A phenylalanine in a loop of TsaE, a bacterial protein of tRNA threonylcarbamoyladenosine biosynthesis, marked one end of the largely nonpolar site addressed by this three-helix, 63-residue minibinder. All structures and outcomes here were computed, with binding judged from predicted interfaces and never measured.

Target sequence: MATSVSRREVLVSHSEEETRRIAAAFSNDLQPGDVVALYGQLGTGKTRFVQGIGEGLGITHHITSPSFTLIHEYRGGRLPLFHFDLYRIEDVSEFSETGYEEYLYDDGVTCIEWAERMEGLLPDGTENTTVPCINRFFRVVMDYGESESERFITIEEISC

Starting binder: SPFLIVPAIIYVIQFKRREKRGKNVEPVKENLLKFLREILDEAKEAGDEKAVRMVEELIKEVQ

Co-folded model of the target and the binder:
């Protein structure tokens, strides 16, 4: 299955607040089934970007999943937001426990923080990828800029 | 790798959501099944019985 980068945007952020504003603006384009994968080193603002998506969606409620501790569910806005935070996973064999089925029929936006941990298993816009591409996929790469507070945020839409 | 299961879950969720929306899933179905079968093979080689059972259930959801 071939994929390609259909849209690419580079933005500069100078603060955590500006990162949240950029993410909130980006969230206006999000539709049910969209996946947003966040890449970048510690401290580049990935968690602030997820917060900004939630703010832009108008989310008012955080629902902690008792079955999947890595999945955070946010509701009350335009769309539900499902946040997979891969940073603190110690043993993924724990996912053999039941609970993922509750998300099979819920239709919102999925954010994957620390998507590097699934290297080679997500769409990346190359012609040679063999991974599935089922819905719209956004690759968000966050890098340190030239000054201490500066960040580069690259947003790529991957088309299936 | 223990992180093979997470993308499998995410892709099956995406598949089932697409199916629920009435979208045609046939163009993506065979690629997804191929991906899941590769994960199943890796779980079997690692002797991870819990992962094997989980991937088998995910394959059933797609078939």
């Amino acid at each position: 299955m071939a994929t390609s980068v259909s849209r690419r945007e580079v933005l500069v952020s100078h603060s955590e607040e500006e990162t949240r504003r950029i993410a909130a603006a980006f969230s206006n384009d999000l539709q049910p089934g969209d996946v947003v994968a966040l890449y970048g080193q510690l401290g580049t603002g990935k968690t602030r970007f997820v917060q900004g998506i939630g703010e832009g969606l108008g989310i008012t409620h955080h629902i902690t999943s008792p079955s999947f501790t890595l999945i955070h569910e946010y509701r009350g806005g335009r769309l539900p937001l499902f946040h997979f935070d891969l940073y603190r996973i110690e043993d993924v064999s724990e996912f053999s426990e039941t609970g993922y089925e509750e998300y099979l029929y819920d239709d919102g936006v999925t954010c994957i923080e620390w998507a590097e941990r699934m290297e080679g298993l997500l769409p990346d816009g190359t012609e040679n990828t063999t991974v599935p591409c089922i819905n719209r996929f956004f690759r968000v790469v966050m890098d340190y800029g030239e000054s201490e507070s500066e960040r580069f945020i690259t947003i790529e839409e991957i088309s299936c | 790798s223990p992180f093979l299961i997470v993308p499998a879950i995410i892709y099956v969720i995406q598949f089932k959501r697409r199916e629920k929306r009435g979208k045609n899933v046939e163009p993506v179905k065979e690629n997804l099944l191929k991906f899941l079968r590769e994960i199943l093979d890796e779980a079997k080689e690692a002797g991870d019985e819990k992962a094997v059972r989980m991937v088998e259930e995910l394959i059933k959801e797609v078939q």

Each mutant was made from the parent, meaning the best design up to that point, and compared with it. Edits always refer to the binder.

The mutant with P7L and K50A had lower predicted affinity than the parent. P7, in helix 1, had rested against the target's M118 and L121, while K50, in helix 3, only grazed its S93. The mutant could not be placed on the target reliably, so neither edit could be singled out.

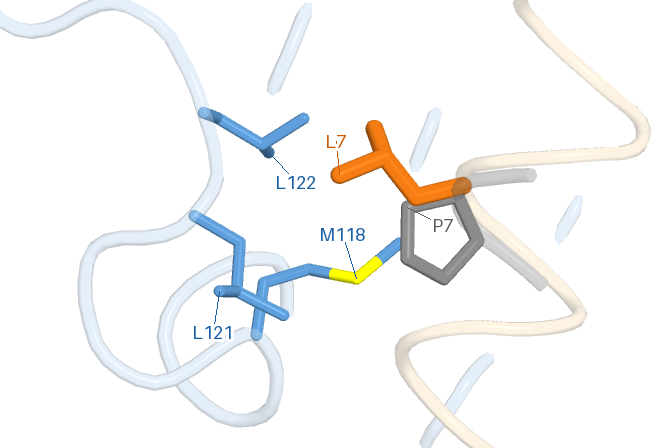
P7L near the target's M118, L121 and L122, with the old side chain gray, the new one orange and target residues blue. Only one of the repeated predictions is pictured each time, with dashes for its possible hydrogen bonds; a bond that most other predictions lack is treated as absent in the text.

For Y11L with V28A, the predicted result was a large loss. Y11, in helix 1, had hydrogen-bonded to the backbone of the target's L121 and lain against P123, P132 and I134; V28, in helix 2, had touched M1 and I134. Leucine cannot make that bond and both replacements are smaller, which may have mattered, although the new pose was too uncertain to tell.

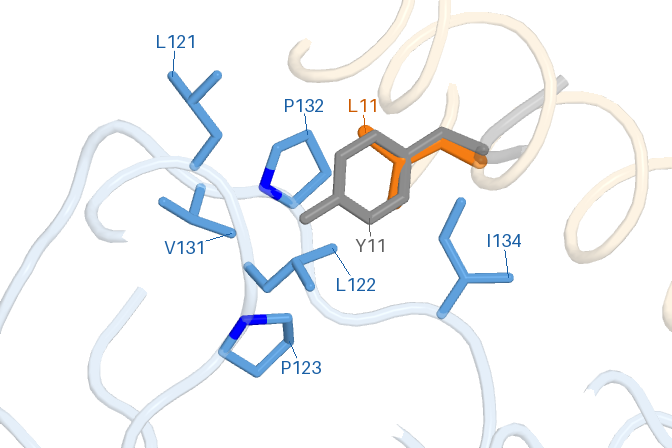
Y11L beside the target's L121, P123, P132 and I134.

After P7Y and R17Q, modelled binding moved downward. R17, in helix 1, had hydrogen-bonded to the target's T110 and the backbone of Y103 and D106. Glutamine is shorter and uncharged, and tyrosine far bulkier than proline, but with no trustworthy pose the cause stayed open.

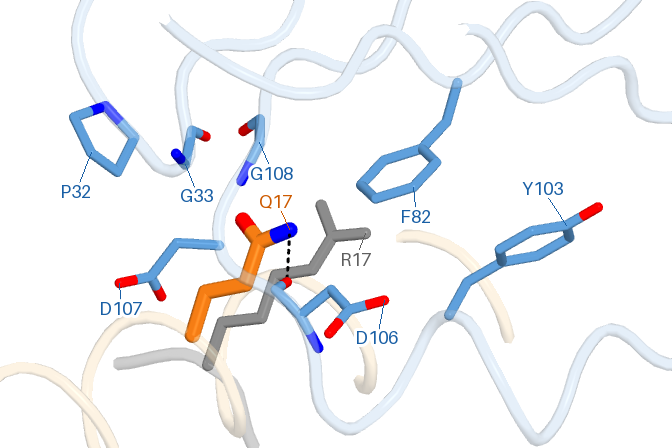
R17Q near the target's F82, Y103, D106 and D107.

Following F35Y, the binder was predicted to bind more weakly. F35, in helix 2, had lain against the target's L121 and P132, and tyrosine kept only P132. The added hydroxyl probably suited this nonpolar patch poorly.

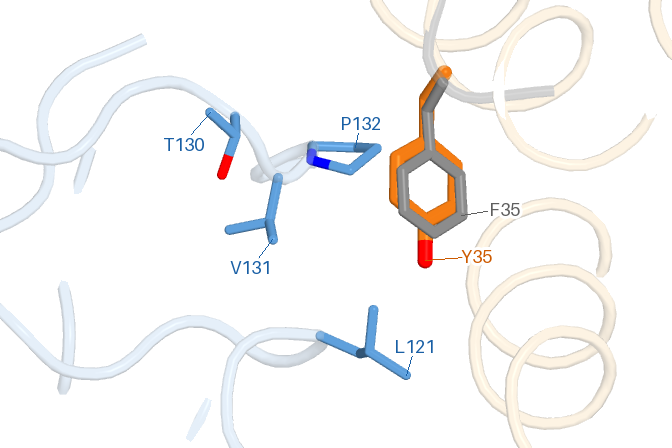
F35Y with the target's L121, V131 and P132.

For F15L, the predicted outcome was essentially no change in affinity. Both side chains at this helix 1 position merely brushed the target's I134, so there was apparently little to lose.

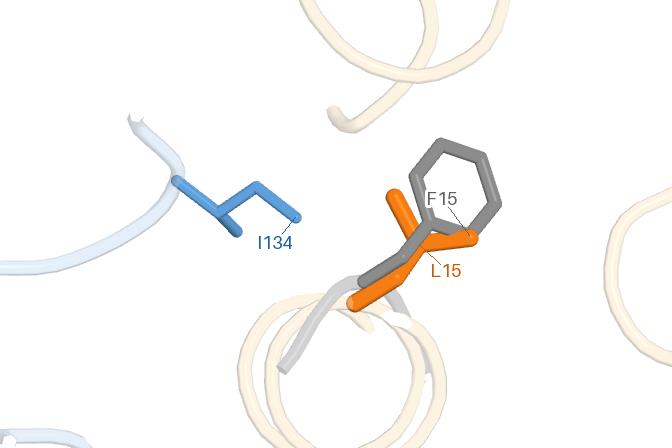
F15L next to the target's I134.

The binder with L32V and K50E roughly matched the parent in predicted binding. V32, in helix 2, made firmer contact with the target's P132 and I134 than leucine had, and E50 leaned on S93 and hydrogen-bonded to S96. These added contacts brought no evident benefit.

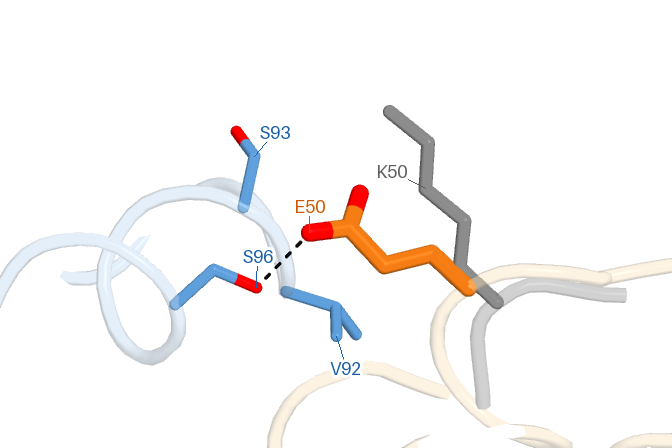
K50E near the target's V92, S93 and S96.

K50L alone also left computed affinity about level. Leucine settled against the target's V92, S93 and S96, while the binder's R21 lost a hydrogen bond to N135. Position 50 seemed indifferent to charge, and the starting design remained the parent.

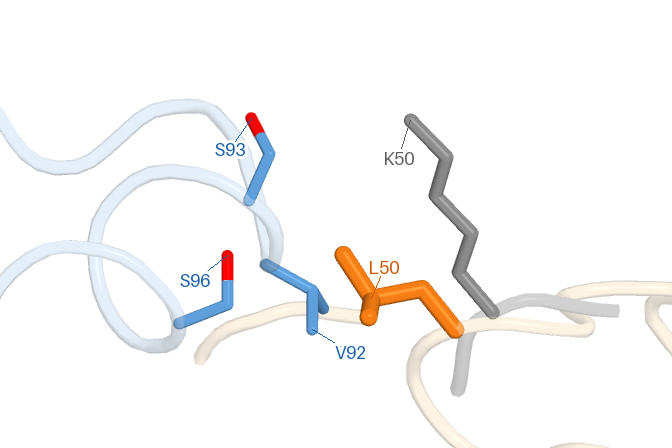
K50L with the target's V92, S93 and S96.

The prediction for I13A was a large gain. Alanine, midway along helix 1, still touched the target's Y103 and L104, as isoleucine had. Its neighbours found new contacts: V6 with the target's F84, I9 with Y103 and V12 with L104, though K16, R17 and K20 gave some up. The small side chain probably let the helix seat better against the nonpolar surface. This mutant became the parent.

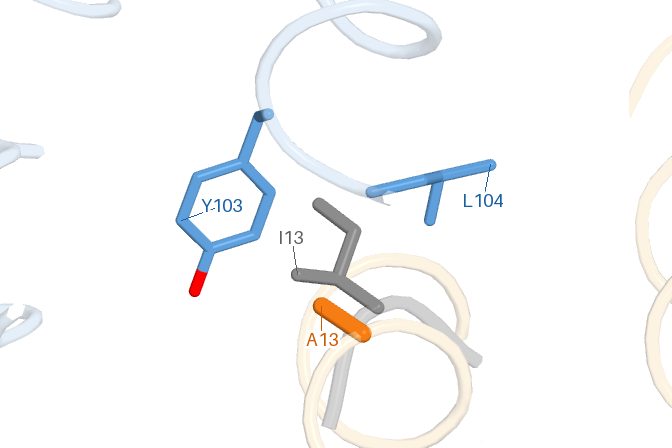
I13A facing the target's Y103 and L104.

With N31S and A51G, modelled binding moved neither up nor down to speak of. Position 31, in helix 2, skimmed the target's P132 before and after, and position 51, in helix 3, did the same at V92. Both appeared peripheral.

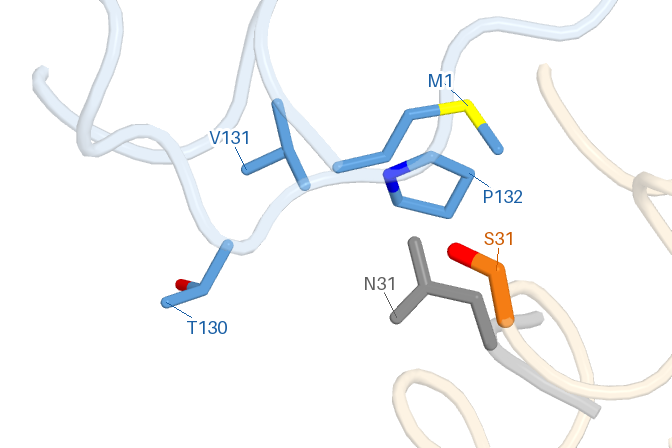
N31S near the target's T130, V131 and P132.

Following F3K, the binder was expected to bind about as strongly as before. F3, near the start of helix 1, had packed against the target's I89, R117 and M118, whereas lysine made only glancing contacts. The ring seemed dispensable, though a new salt bridge from the binder's R21 to the target's D107 may have compensated.

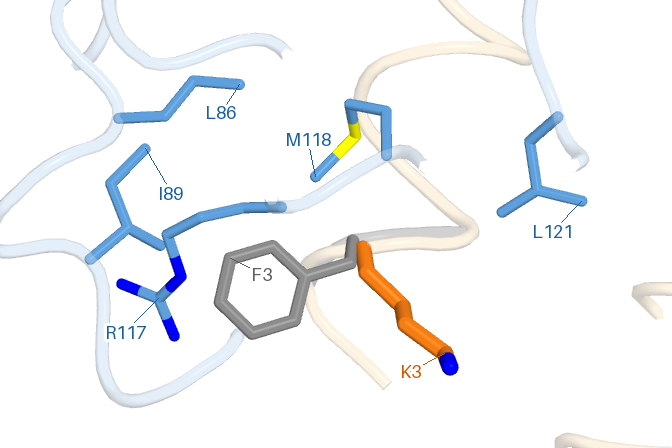
F3K among the target's I89, R117, M118 and L121.

For R53W, predicted affinity was effectively unchanged. Neither residue at this helix 3 position held a lasting contact with the target, so the large ring had no apparent use.

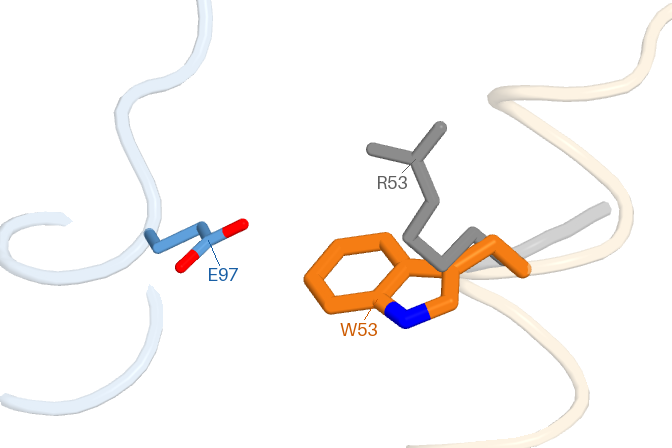
R53W and the target's E97.

The binder with P7I and R17Y was predicted to outbind the parent. I7 kept the contacts with the target's M118 and L121 and added L122. R17 had by then been resting only on D107; tyrosine also covered P32 and G33, and the binder's K20 gained a salt bridge to D107. Isoleucine restores the backbone NH that proline lacks, and a flat ring can lie well along a loop, so either edit could have helped. Both were carried forward.

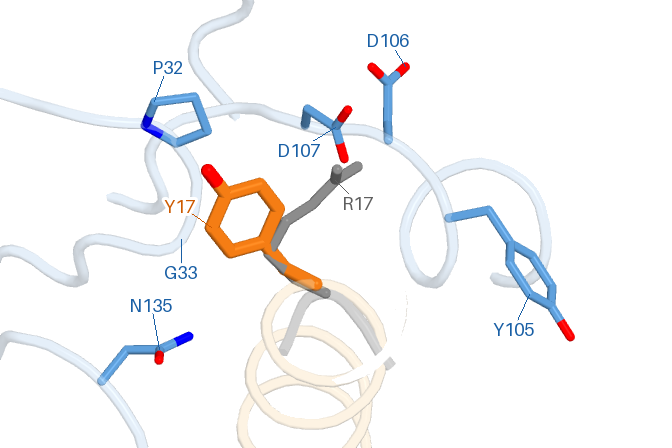
R17Y against the target's P32, G33 and D107.

The mutant with L4G and K20H had about the parent's computed affinity. In helix 1, G4 all but let go of the target's L121, and H20 lost the salt bridge to D107. New hydrogen bonds from the binder's Q14 and Y17 may have offset this, or the lost contacts were worth little.

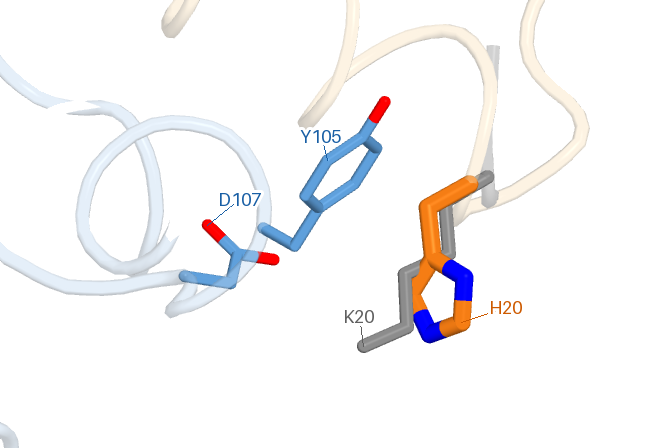
K20H near the target's Y105 and D107.

For I7L with Y17R, the predicted result was a large loss. L7 no longer reached the target's L122, and R17 left P32 and G33, although it hydrogen-bonded to the backbone of Y103 and D106. The binder's Y11 switched its backbone partner from L121 to P132. Both mutants carrying L7 had now fared poorly, hinting that side-chain shape mattered there, but that edit was never isolated.

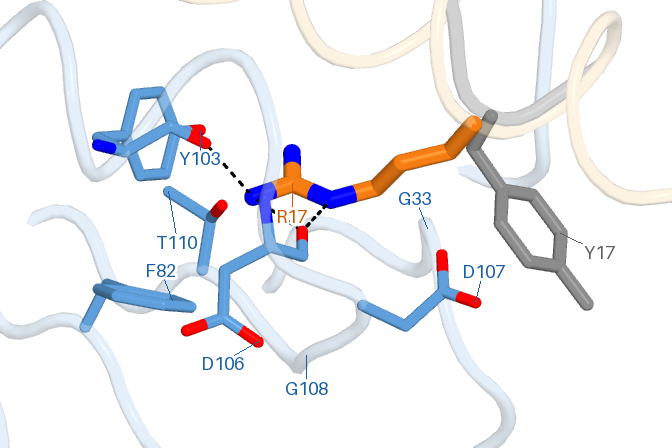
Y17R near the target's G33, Y103, D106 and D107.

After P2R and F3M, modelled binding moved upward. P2 had only packed against the target, whereas R2 hydrogen-bonded to the backbone of I89, V92 and S93 and still touched I89 and F95. M3 kept the old contacts with I89, R117 and M118 but not L86. Arginine's reach and many donors suit exposed backbone carbonyls, a plausible source of the gain, though the edits were not separated. This mutant became the parent.

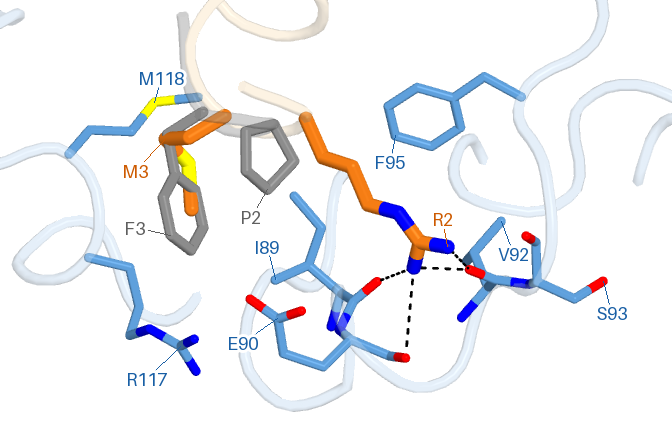
P2R and F3M with the target's I89, V92, S93, F95, R117 and M118.

Following N31Q, predicted binding was about as strong as before. The longer amide reached the backbone of the target's T129 and V131 and rested on P132. Hydrogen bonds at an exposed edge compete with water, which may be why they added so little.

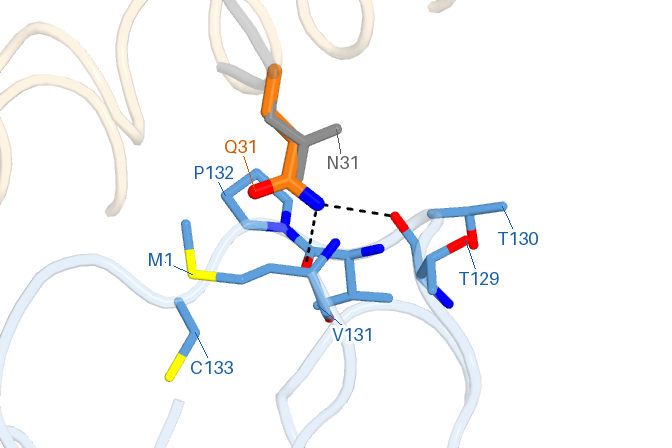
N31Q beside the target's T129, V131 and P132.

For F35G, the predicted outcome was a loss of affinity. Glycine gave up the packing against the target's L121, V131 and P132, and the binder's L4 also came away from L121. Removing the side chain presumably uncovered this patch and may have loosened helix 2.

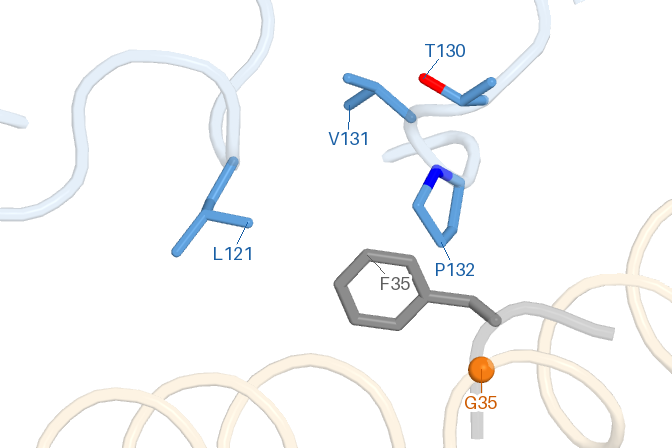
F35G with the target's L121, V131 and P132.

The binder with K16H and F35L was predicted to be on a par with the parent. H16, in helix 1, touched the target's L104 as well as Y105, while L35 kept only P132. Tyrosine had kept that same contact and done worse, so a fully nonpolar side chain may have been what counted, unless H16 masked a cost.

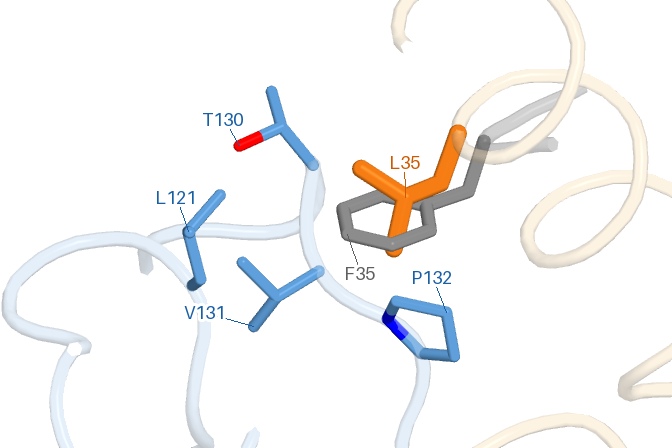
F35L near the target's L121, V131 and P132.

The best design overall combined P2R, F3M, P7I, I13A and R17Y. It was predicted to bind far better than the starting design, and its interface was modelled with confidence.

Final binder: SRMLIVIAIIYVAQFKYREKRGKNVEPVKENLLKFLREILDEAKEAGDEKAVRMVEELIKEVQ

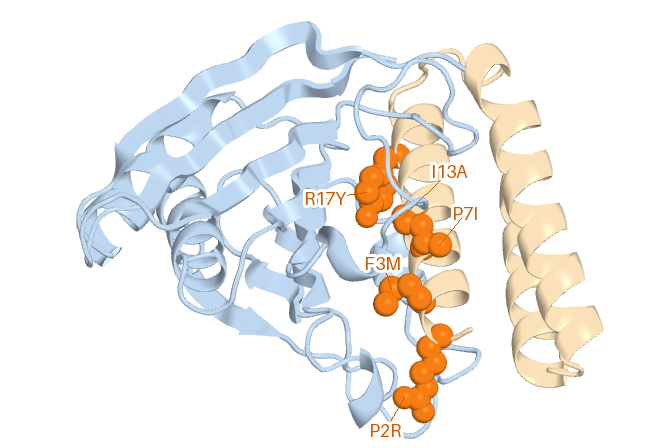
The final complex, with the target pale blue, the binder pale orange and side chains that differ from the start shown as orange spheres.

Taken together, the predictions favored an interface carried by helix 1. Its nonpolar V6, I7, I9 and I10 covered the target's F84, F95, Y100, I112, M118 and L121, while Y11 and Q14 added hydrogen bonds to the L121 backbone and to T110 and N135. The clearest preference was for alanine over isoleucine at position 13, facing the target's Y103 and L104. Isoleucine at 7 with tyrosine at 17 was favored as a pair, as was a backbone-bonding arginine at 2 with methionine at 3. Position 35 did best with a sizeable nonpolar side chain near the target's P132.

The predictions argued against glycine or tyrosine at 35, leucine at 7 alongside arginine at 17, the P7Y and R17Q pair, and trimming Y11 and V28 together. Changes at positions 15, 31 and 53, and glutamate or leucine at 50, made little computed difference, even where they added contacts.